# Mutating a nanobody against a Providencia filamentous hemagglutinin domain

The target was a filamentous hemagglutinin N-terminal domain-containing protein from Providencia.

Target sequence: MILNEINSNSATTLNGMIEVAGGKAQVIVANASGITCNNCGFINTNRTTLTTGKVELANEGSIANYNVQQGKIAINGRLDTNSPTDLIARSVAINGI

Starting nanobody, numbered sequentially along the chain: QVQLVESGGGLVQPGGSLRLSCAASRSISDYDEVGWYRQAPGKERESVASHLSLLLLMYADSVKGRFTISRDNAKNTVYLQMNSLKPEDTAVYYCTTLKYSDDDRSWGQGTQVTVSS

Structure prediction before any mutation:
Amino acid sequence: MILNEINSNSATTLNGMIEVAGGKAQVIVANASGITCNNCGFINTNRTTLTTGKVELANEGSIANYNVQQGKIAINGRLDTNSPTDLIARSVAINGI
Amino acid sequence: QVQLVESGGGLVQPGGSLRLSCAASRSISDYDEVGWYRQAPGKERESVASHLSLLLLMYADSVKGRFTISRDNAKNTVYLQMNSLKPEDTAVYYCTTLKYSDDDRSWGQGTQVTVSS
Repeated sequence: MILNEINSNSATTLNGMIEVAGGKAQVIVANASGITCNNCGFINTNRTTLTTGKVELANEGSIANYNVQQGKIAINGRLDTNSPTDLIARSVAINGI
Repeated sequence: QVQLVESGGGLVQPGGSLRLSCAASRSISDYDEVGWYRQAPGKERESVASHLSLLLLMYADSVKGRFTISRDNAKNTVYLQMNSLKPEDTAVYYCTTLKYSDDDRSWGQGTQVTVSS
């Protein structure tokens, strides 16, 4: 599991194909300030999660909870993925294709 | 303030290869994102390739499979290996860093890449 937890006042913008280096893995991108996908995608993932929630881990390292308080996920154009993909936010906007 | 100095640009024929280097004045492991953007004349600056973390790489669709980003943290250097170059890859290539806590993106001065017969 690759947890990319962003603590920023700016939304994360994904402008291309995101690849896991090395072995196939679960990827989580978390930013409470928001996530925007502009024709983005994921390669070499077995599960992808985009969330505005704070990720809370259990003691064994599994996901216990996504604590979502704010932020928006926007998908502009394509979100290209070959694995199960979660969008976890209070608001999800899908714009285009 | 981090200083970023790009090198390795030049003139190359279509189908050729170049390797860009970016020397940083500080440890690149202190930054949340490091990578490469490019700007062609009359166009907006666009993302090319980035480390979003050590194991998480992002590539523009137009370069995926042809370009490879890498880094050497001990040398504070970021690389862009560009293969199978096309005329549409002609641009000024900029090294960039971002630290989320400062909400501040730094840029190098750029290196020209020209792909022409």

All structures and changes in binding described here came from computation, and none was measured.

## Round 1: Tyr59 to Phe, Tyr100 to Ile

Mutating Tyr59 in CDR2 to Phe and Tyr100 in CDR3 to Ile made predicted binding far weaker than for the starting design, the initial reference. Tyr59 had formed a backbone hydrogen bond with target Met17, while Tyr100 lay against target Ile6 and Ser8. The mutant could not be placed reliably, leaving the cause unresolved.

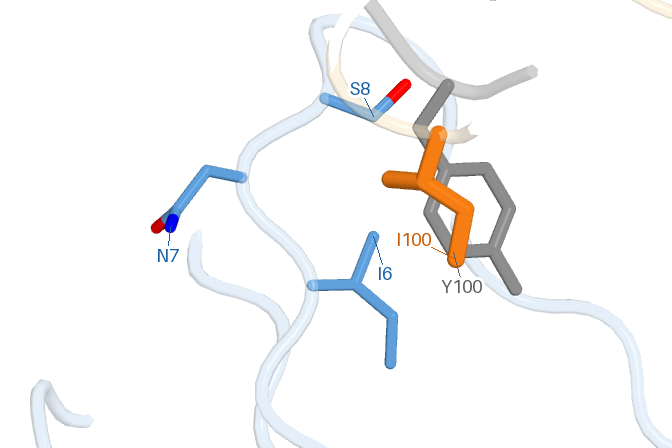
Tyr100 to Ile near target Ile6, Asn7 and Ser8, with the old side chain gray, the new orange and the target blue. Throughout, dashed lines are the polar contacts of just the one model drawn; the text goes by what most predictions agree on, which may be fewer bonds.

## Round 2: Leu98 to Asp

With Asp replacing Leu98 in CDR3, the design ranked lower. Neither residue made lasting contact with the target, so the contacts offered no explanation.

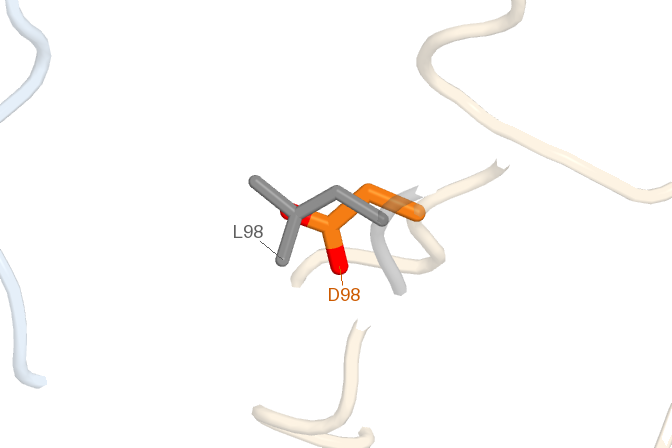
Leu98 to Asp, with no target residue near enough to draw.

## Round 3: Ser53 to Tyr, Leu55 to Ile

Two CDR2 mutations, Ser53 to Tyr and Leu55 to Ile, sent computed binding sharply down. Ser53 had grazed target Asn4, and Leu55 had rested on target Ile2 while pairing its backbone with Ala21. No dependable complex emerged, so crowding by the ring or the branched isoleucine remained conjecture.

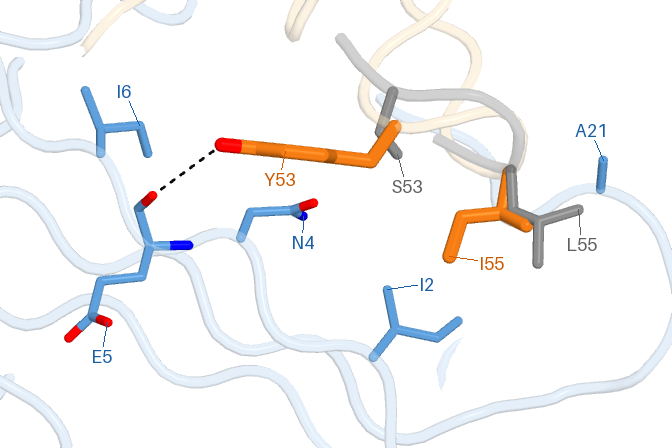
Ser53 to Tyr and Leu55 to Ile, near target Ile2, Asn4 and Ala21.

## Round 4: Leu57 to Asn

Changing Leu57 in CDR2 to Asn gave a poorer predicted binder. The backbone hydrogen bond to target Glu19 survived, but packing against target Ala21 disappeared. Polar asparagine was probably a poor partner for alanine's methyl group.

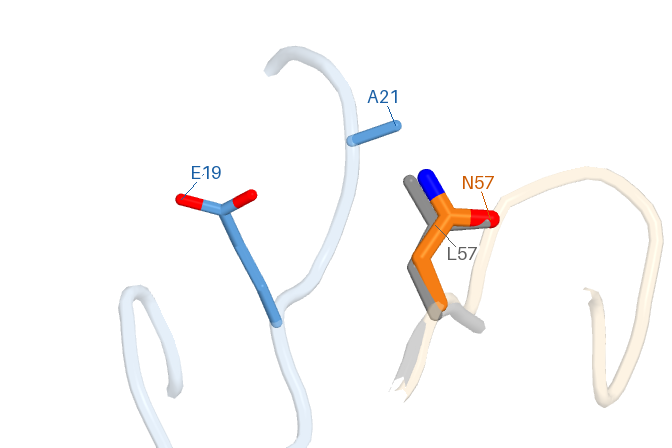
Leu57 to Asn beside target Glu19 and Ala21.

## Round 5: Leu56 to Ile, Tyr100 to Ile

Isoleucine at both Leu56 in CDR2 and Tyr100 in CDR3 was far inferior by the score. Leu56 had nestled against target Asn4, Ile18 and Val27, and Tyr100 against Ile6 and Ser8. Both packing sites changed at once, and the mutant's placement was too uncertain to interpret.

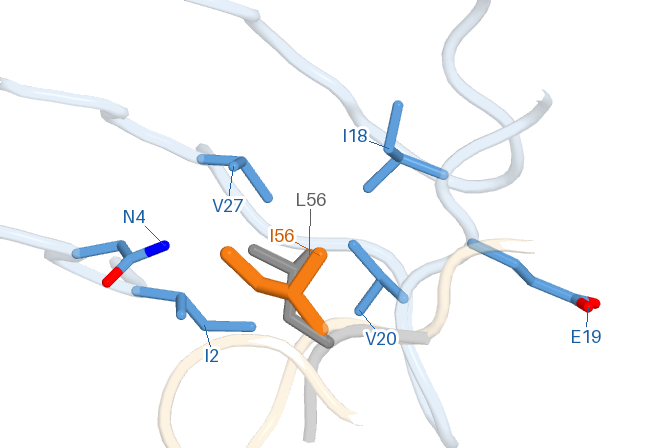
Leu56 to Ile among target Asn4, Ile18 and Val27.

## Round 6: Met58 to His, Tyr59 to Ile

Predicted binding weakened when CDR2's Met58 became His and Tyr59 became Ile. Methionine had covered target Leu14, Asn15, Gly16 and Ile18. Histidine still packed against Leu14 and Ile18 and hydrogen-bonded to Asn15 and Gly16, while Ile59 retained the backbone bond to Met17.

Binder Ser47 and Asp61 also gained hydrogen bonds to target Asn15, and Asp103 to Asn9. However, Leu55 left target Ile2, and framework Lys64 lost its salt bridge to target Glu19. The added polar bonds apparently did not compensate.

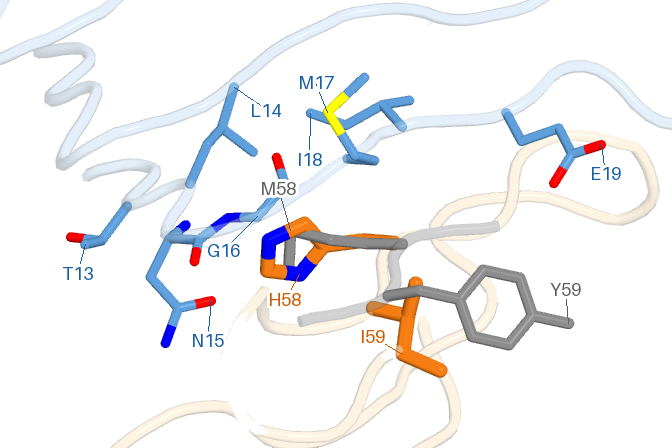
Met58 to His and Tyr59 to Ile along target Thr13 through Glu19.

## Round 7: Leu57 to Phe, Asp103 to Asn

Combining Leu57 to Phe in CDR2 with Asp103 to Asn in CDR3 ranked much lower. The original residues had engaged target Glu19 and Ala21, and target Ser10, respectively. With no trustworthy model of the complex, neither the added bulk nor the lost charge could be singled out.

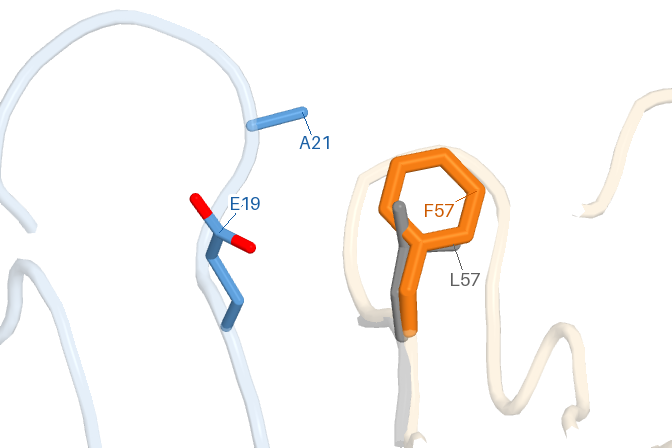
Leu57 to Phe beside target Glu19 and Ala21.

## Round 8: Leu54 to Glu, Leu55 to Lys

Computed binding went up with Leu54 to Glu and Leu55 to Lys in CDR2, and this design became the reference. Position 54 had no persistent target contact before or after. Lys55 kept the backbone bond to target Ala21 but gave up the packing on Ile2. The contacts did not explain the gain, although charged residues may suit solvent-facing positions better than leucines.

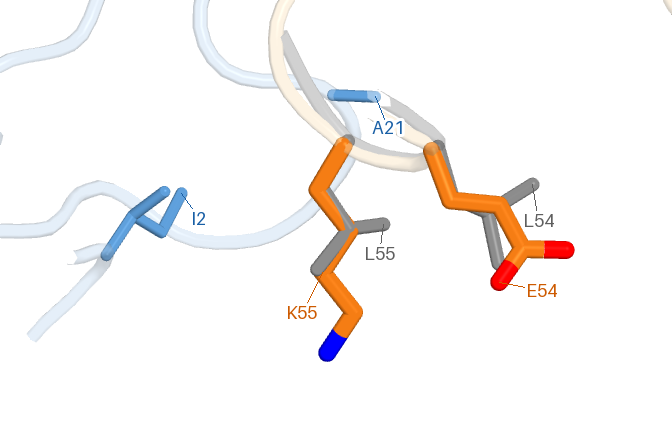
Leu54 to Glu and Leu55 to Lys, near target Ile2 and Ala21.

## Round 9: Leu52 to Tyr, Leu57 to Phe

Replacing Leu52 with Tyr and Leu57 with Phe in CDR2 produced a much poorer predicted binder than the new reference. Leu52 had brushed target Asn4, Leu14 and Ile18, whereas tyrosine brushed only Asn4. Phe57 preserved the contacts with Glu19 and Ala21, but framework Asp61 lost its salt bridge to target Arg78. The larger rings may have shifted how the nanobody sat.

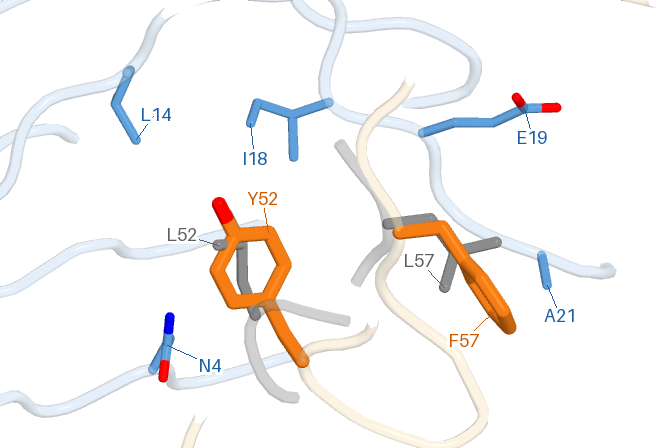
Leu52 to Tyr and Leu57 to Phe, with target Asn4, Leu14, Ile18, Glu19 and Ala21.

## Round 10: Leu56 to Val, Leu57 to Tyr

The CDR2 pair Leu56 to Val and Leu57 to Tyr left predicted binding far weaker. These leucines had spanned target Asn4, Ile18, Val27, Glu19 and Ala21. Shortening one and enlarging the other plausibly spoiled that fit, but the mutant's position was uncertain.

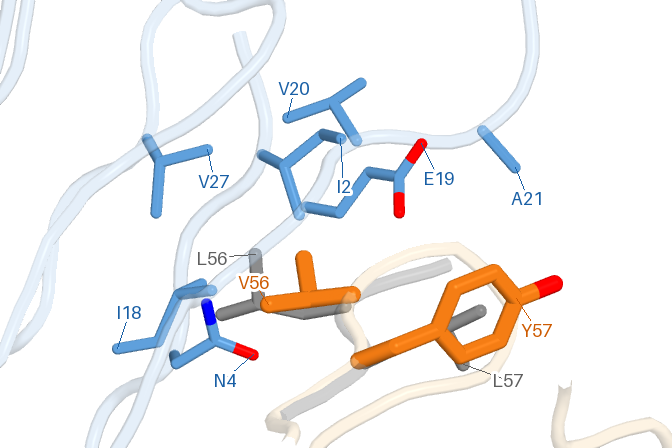
Leu56 to Val and Leu57 to Tyr, near target Ile18 through Ala21 and Val27.

## Round 11: Leu56 to Ile

On its own, Leu56 to Ile in CDR2 ranked far below the reference. Isoleucine abandoned target Asn4, Ile18 and Val27 for Ile2, while binder Met58 picked up packing on target Asn15. Because the isomers are similarly hydrophobic, shape was the likely cause. Isoleucine and valine both branch next to the backbone, which may also account for rounds 5 and 10.

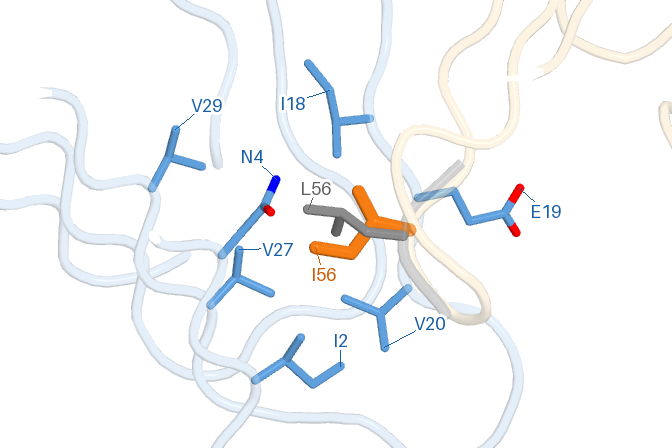
Leu56 to Ile with target Ile2, Asn4, Ile18 and Val27.

## Round 12: Ser53 to Asp, Tyr59 to Val

Computed binding fell steeply for Ser53 to Asp with Tyr59 to Val, both in CDR2. Serine had skimmed target Ile2 and Asn4, whereas aspartate pressed against Ile2, an awkward neighbor for a charge. Val59 kept the Met17 backbone bond. Binder Leu52 and Asp103 gained hydrogen bonds to target Asn4 and Asn9, respectively, but Leu56 stopped packing on Asn4 and Leu57 on Ala21. That loosening probably outweighed the gains.

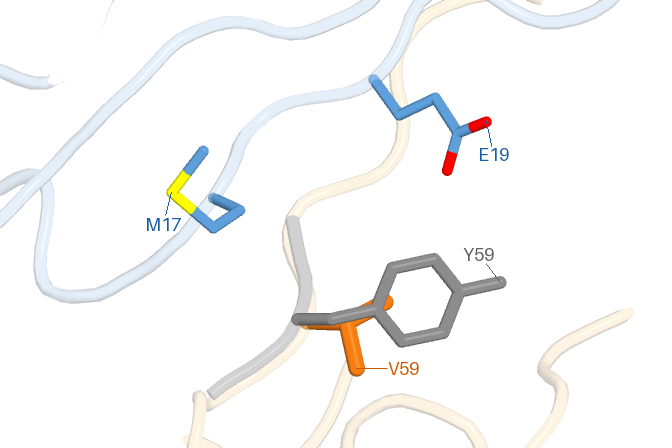
Tyr59 to Val beside target Met17 and Glu19.

## Round 13: Ser101 to Pro

Ser101 to Pro in CDR3 gave a better predicted binder and was carried forward. Serine had made only glancing contact with target Asn7. Proline packed against it and hydrogen-bonded through its backbone to target Asn9, while binder Tyr100 also reached Asn7. Proline restricts backbone rotation and may have held CDR3 in a shape matching this target loop.

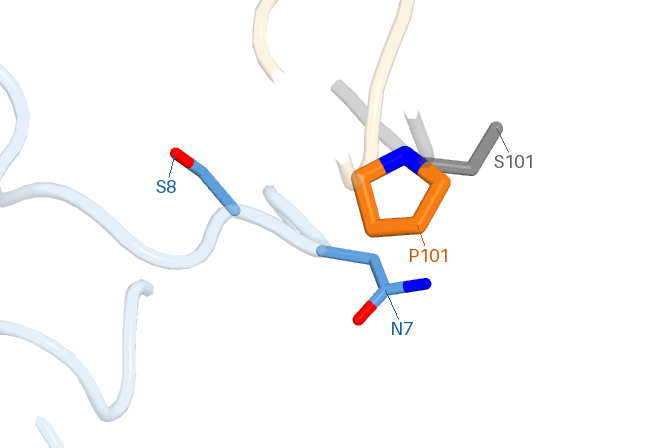
Ser101 to Pro beside target Asn7 and Ser8.

## Round 14: Met58 to Leu, Asp102 to Asn

Met58 to Leu in CDR2, together with Asp102 to Asn in CDR3, ranked higher and became the reference. Leucine kept methionine's packing on target Gly16 and Ile18 but not Leu14. Asn102 hydrogen-bonded to target Asn9, which aspartate had only grazed, perhaps because an amide can both donate and accept. Binder Pro101 lost its Asn7 packing and Asp103 its Ser10 bond. Neither mutation could take sole credit.

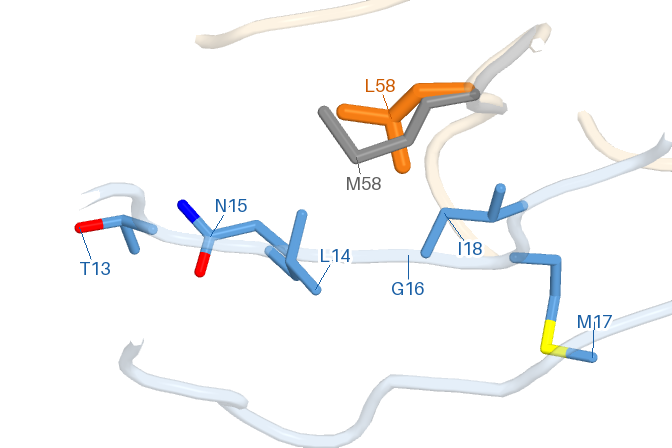
Met58 to Leu along target Thr13 through Ile18.

## Round 15: Asp103 to Ser

Shortening Asp103 in CDR3 to Ser was inferior by the score. In the reference, aspartate hydrogen-bonded to target Ser8. Serine held no stable contact, probably for lack of reach, and binder Pro101 lost one of its bonds to target Asn9.

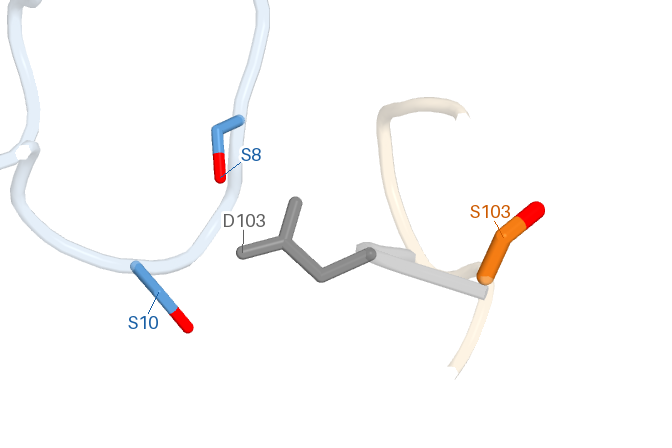
Asp103 to Ser near target Ser8 and Ser10.

## Round 16: Tyr59 to Phe, Pro101 to Ser

Predicted binding was weaker with Tyr59 to Phe in CDR2 and Pro101 returned to Ser in CDR3. Phe59 maintained the Met17 backbone bond, but Ser101 lost proline's bonds to target Asn9 and merely brushed Asn7. Binder Asp103 regained target Ser10, while Tyr100 stopped packing on Asn7 and Asn102 lost its Asn9 bond. This largely mirrored round 13, suggesting that proline organized the loop, though Phe59 may have contributed to the decline.

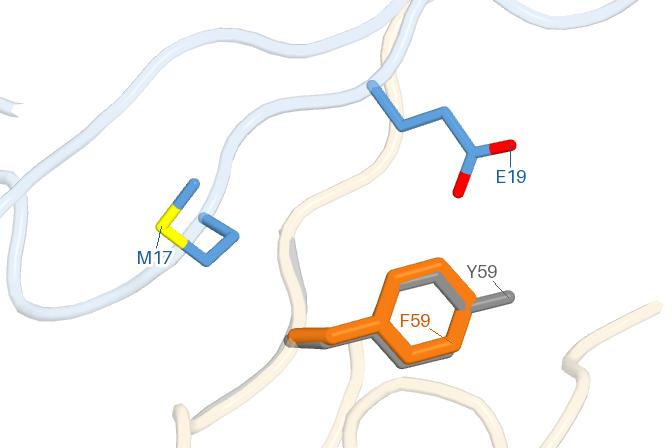
Tyr59 to Phe beside target Met17 and Glu19.

## The final design and what the target wants

The round 14 design was the overall best, ranking far above the start with a confidently predicted interface. It carried Glu54, Lys55, Leu58, Pro101 and Asn102.

Final sequence: QVQLVESGGGLVQPGGSLRLSCAASRSISDYDEVGWYRQAPGKERESVASHLSEKLLLYADSVKGRFTISRDNAKNTVYLQMNSLKPEDTAVYYCTTLKYPNDDRSWGQGTQVTVSS

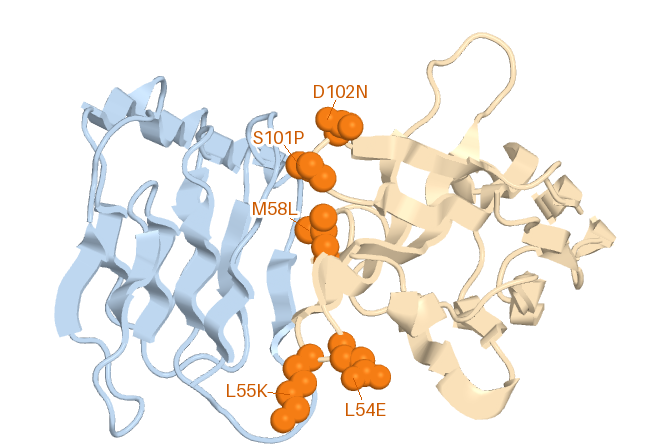
The final complex, with the target pale blue, the binder pale orange and the mutated side chains as orange spheres.

The predictions favored a CDR2 that paired like an extra strand, with the backbones of binder positions 55, 57 and 59 bonded to target Ala21, Glu19 and Met17. Leucine was preferred at 56, against target Asn4, Ile18 and Val27, and at 57, against Ala21. Leu52 and Leu58 added nonpolar cover over Ile18, while 54 and 55 accepted charges. Framework Asp61 and Lys64 supplied salt bridges to target Arg78 and Glu19.

Against the target loop from Ile6 to Asn9, the predictions favored Pro101 for backbone shape and Asp103 for hydrogen bonding, alongside packing from Tyr100 and an amide at 102.

The clearest things to avoid were isoleucine at 56, asparagine at 57 and serine at 103. Aspartate at 98 also ranked lower, for reasons unseen. Aromatics at 52, 53 or 57 and replacements of Tyr59 or Tyr100 fared poorly, but were only tried in combinations. Extra hydrogen bonds did not rescue predicted binding when CDR2 packing was lost.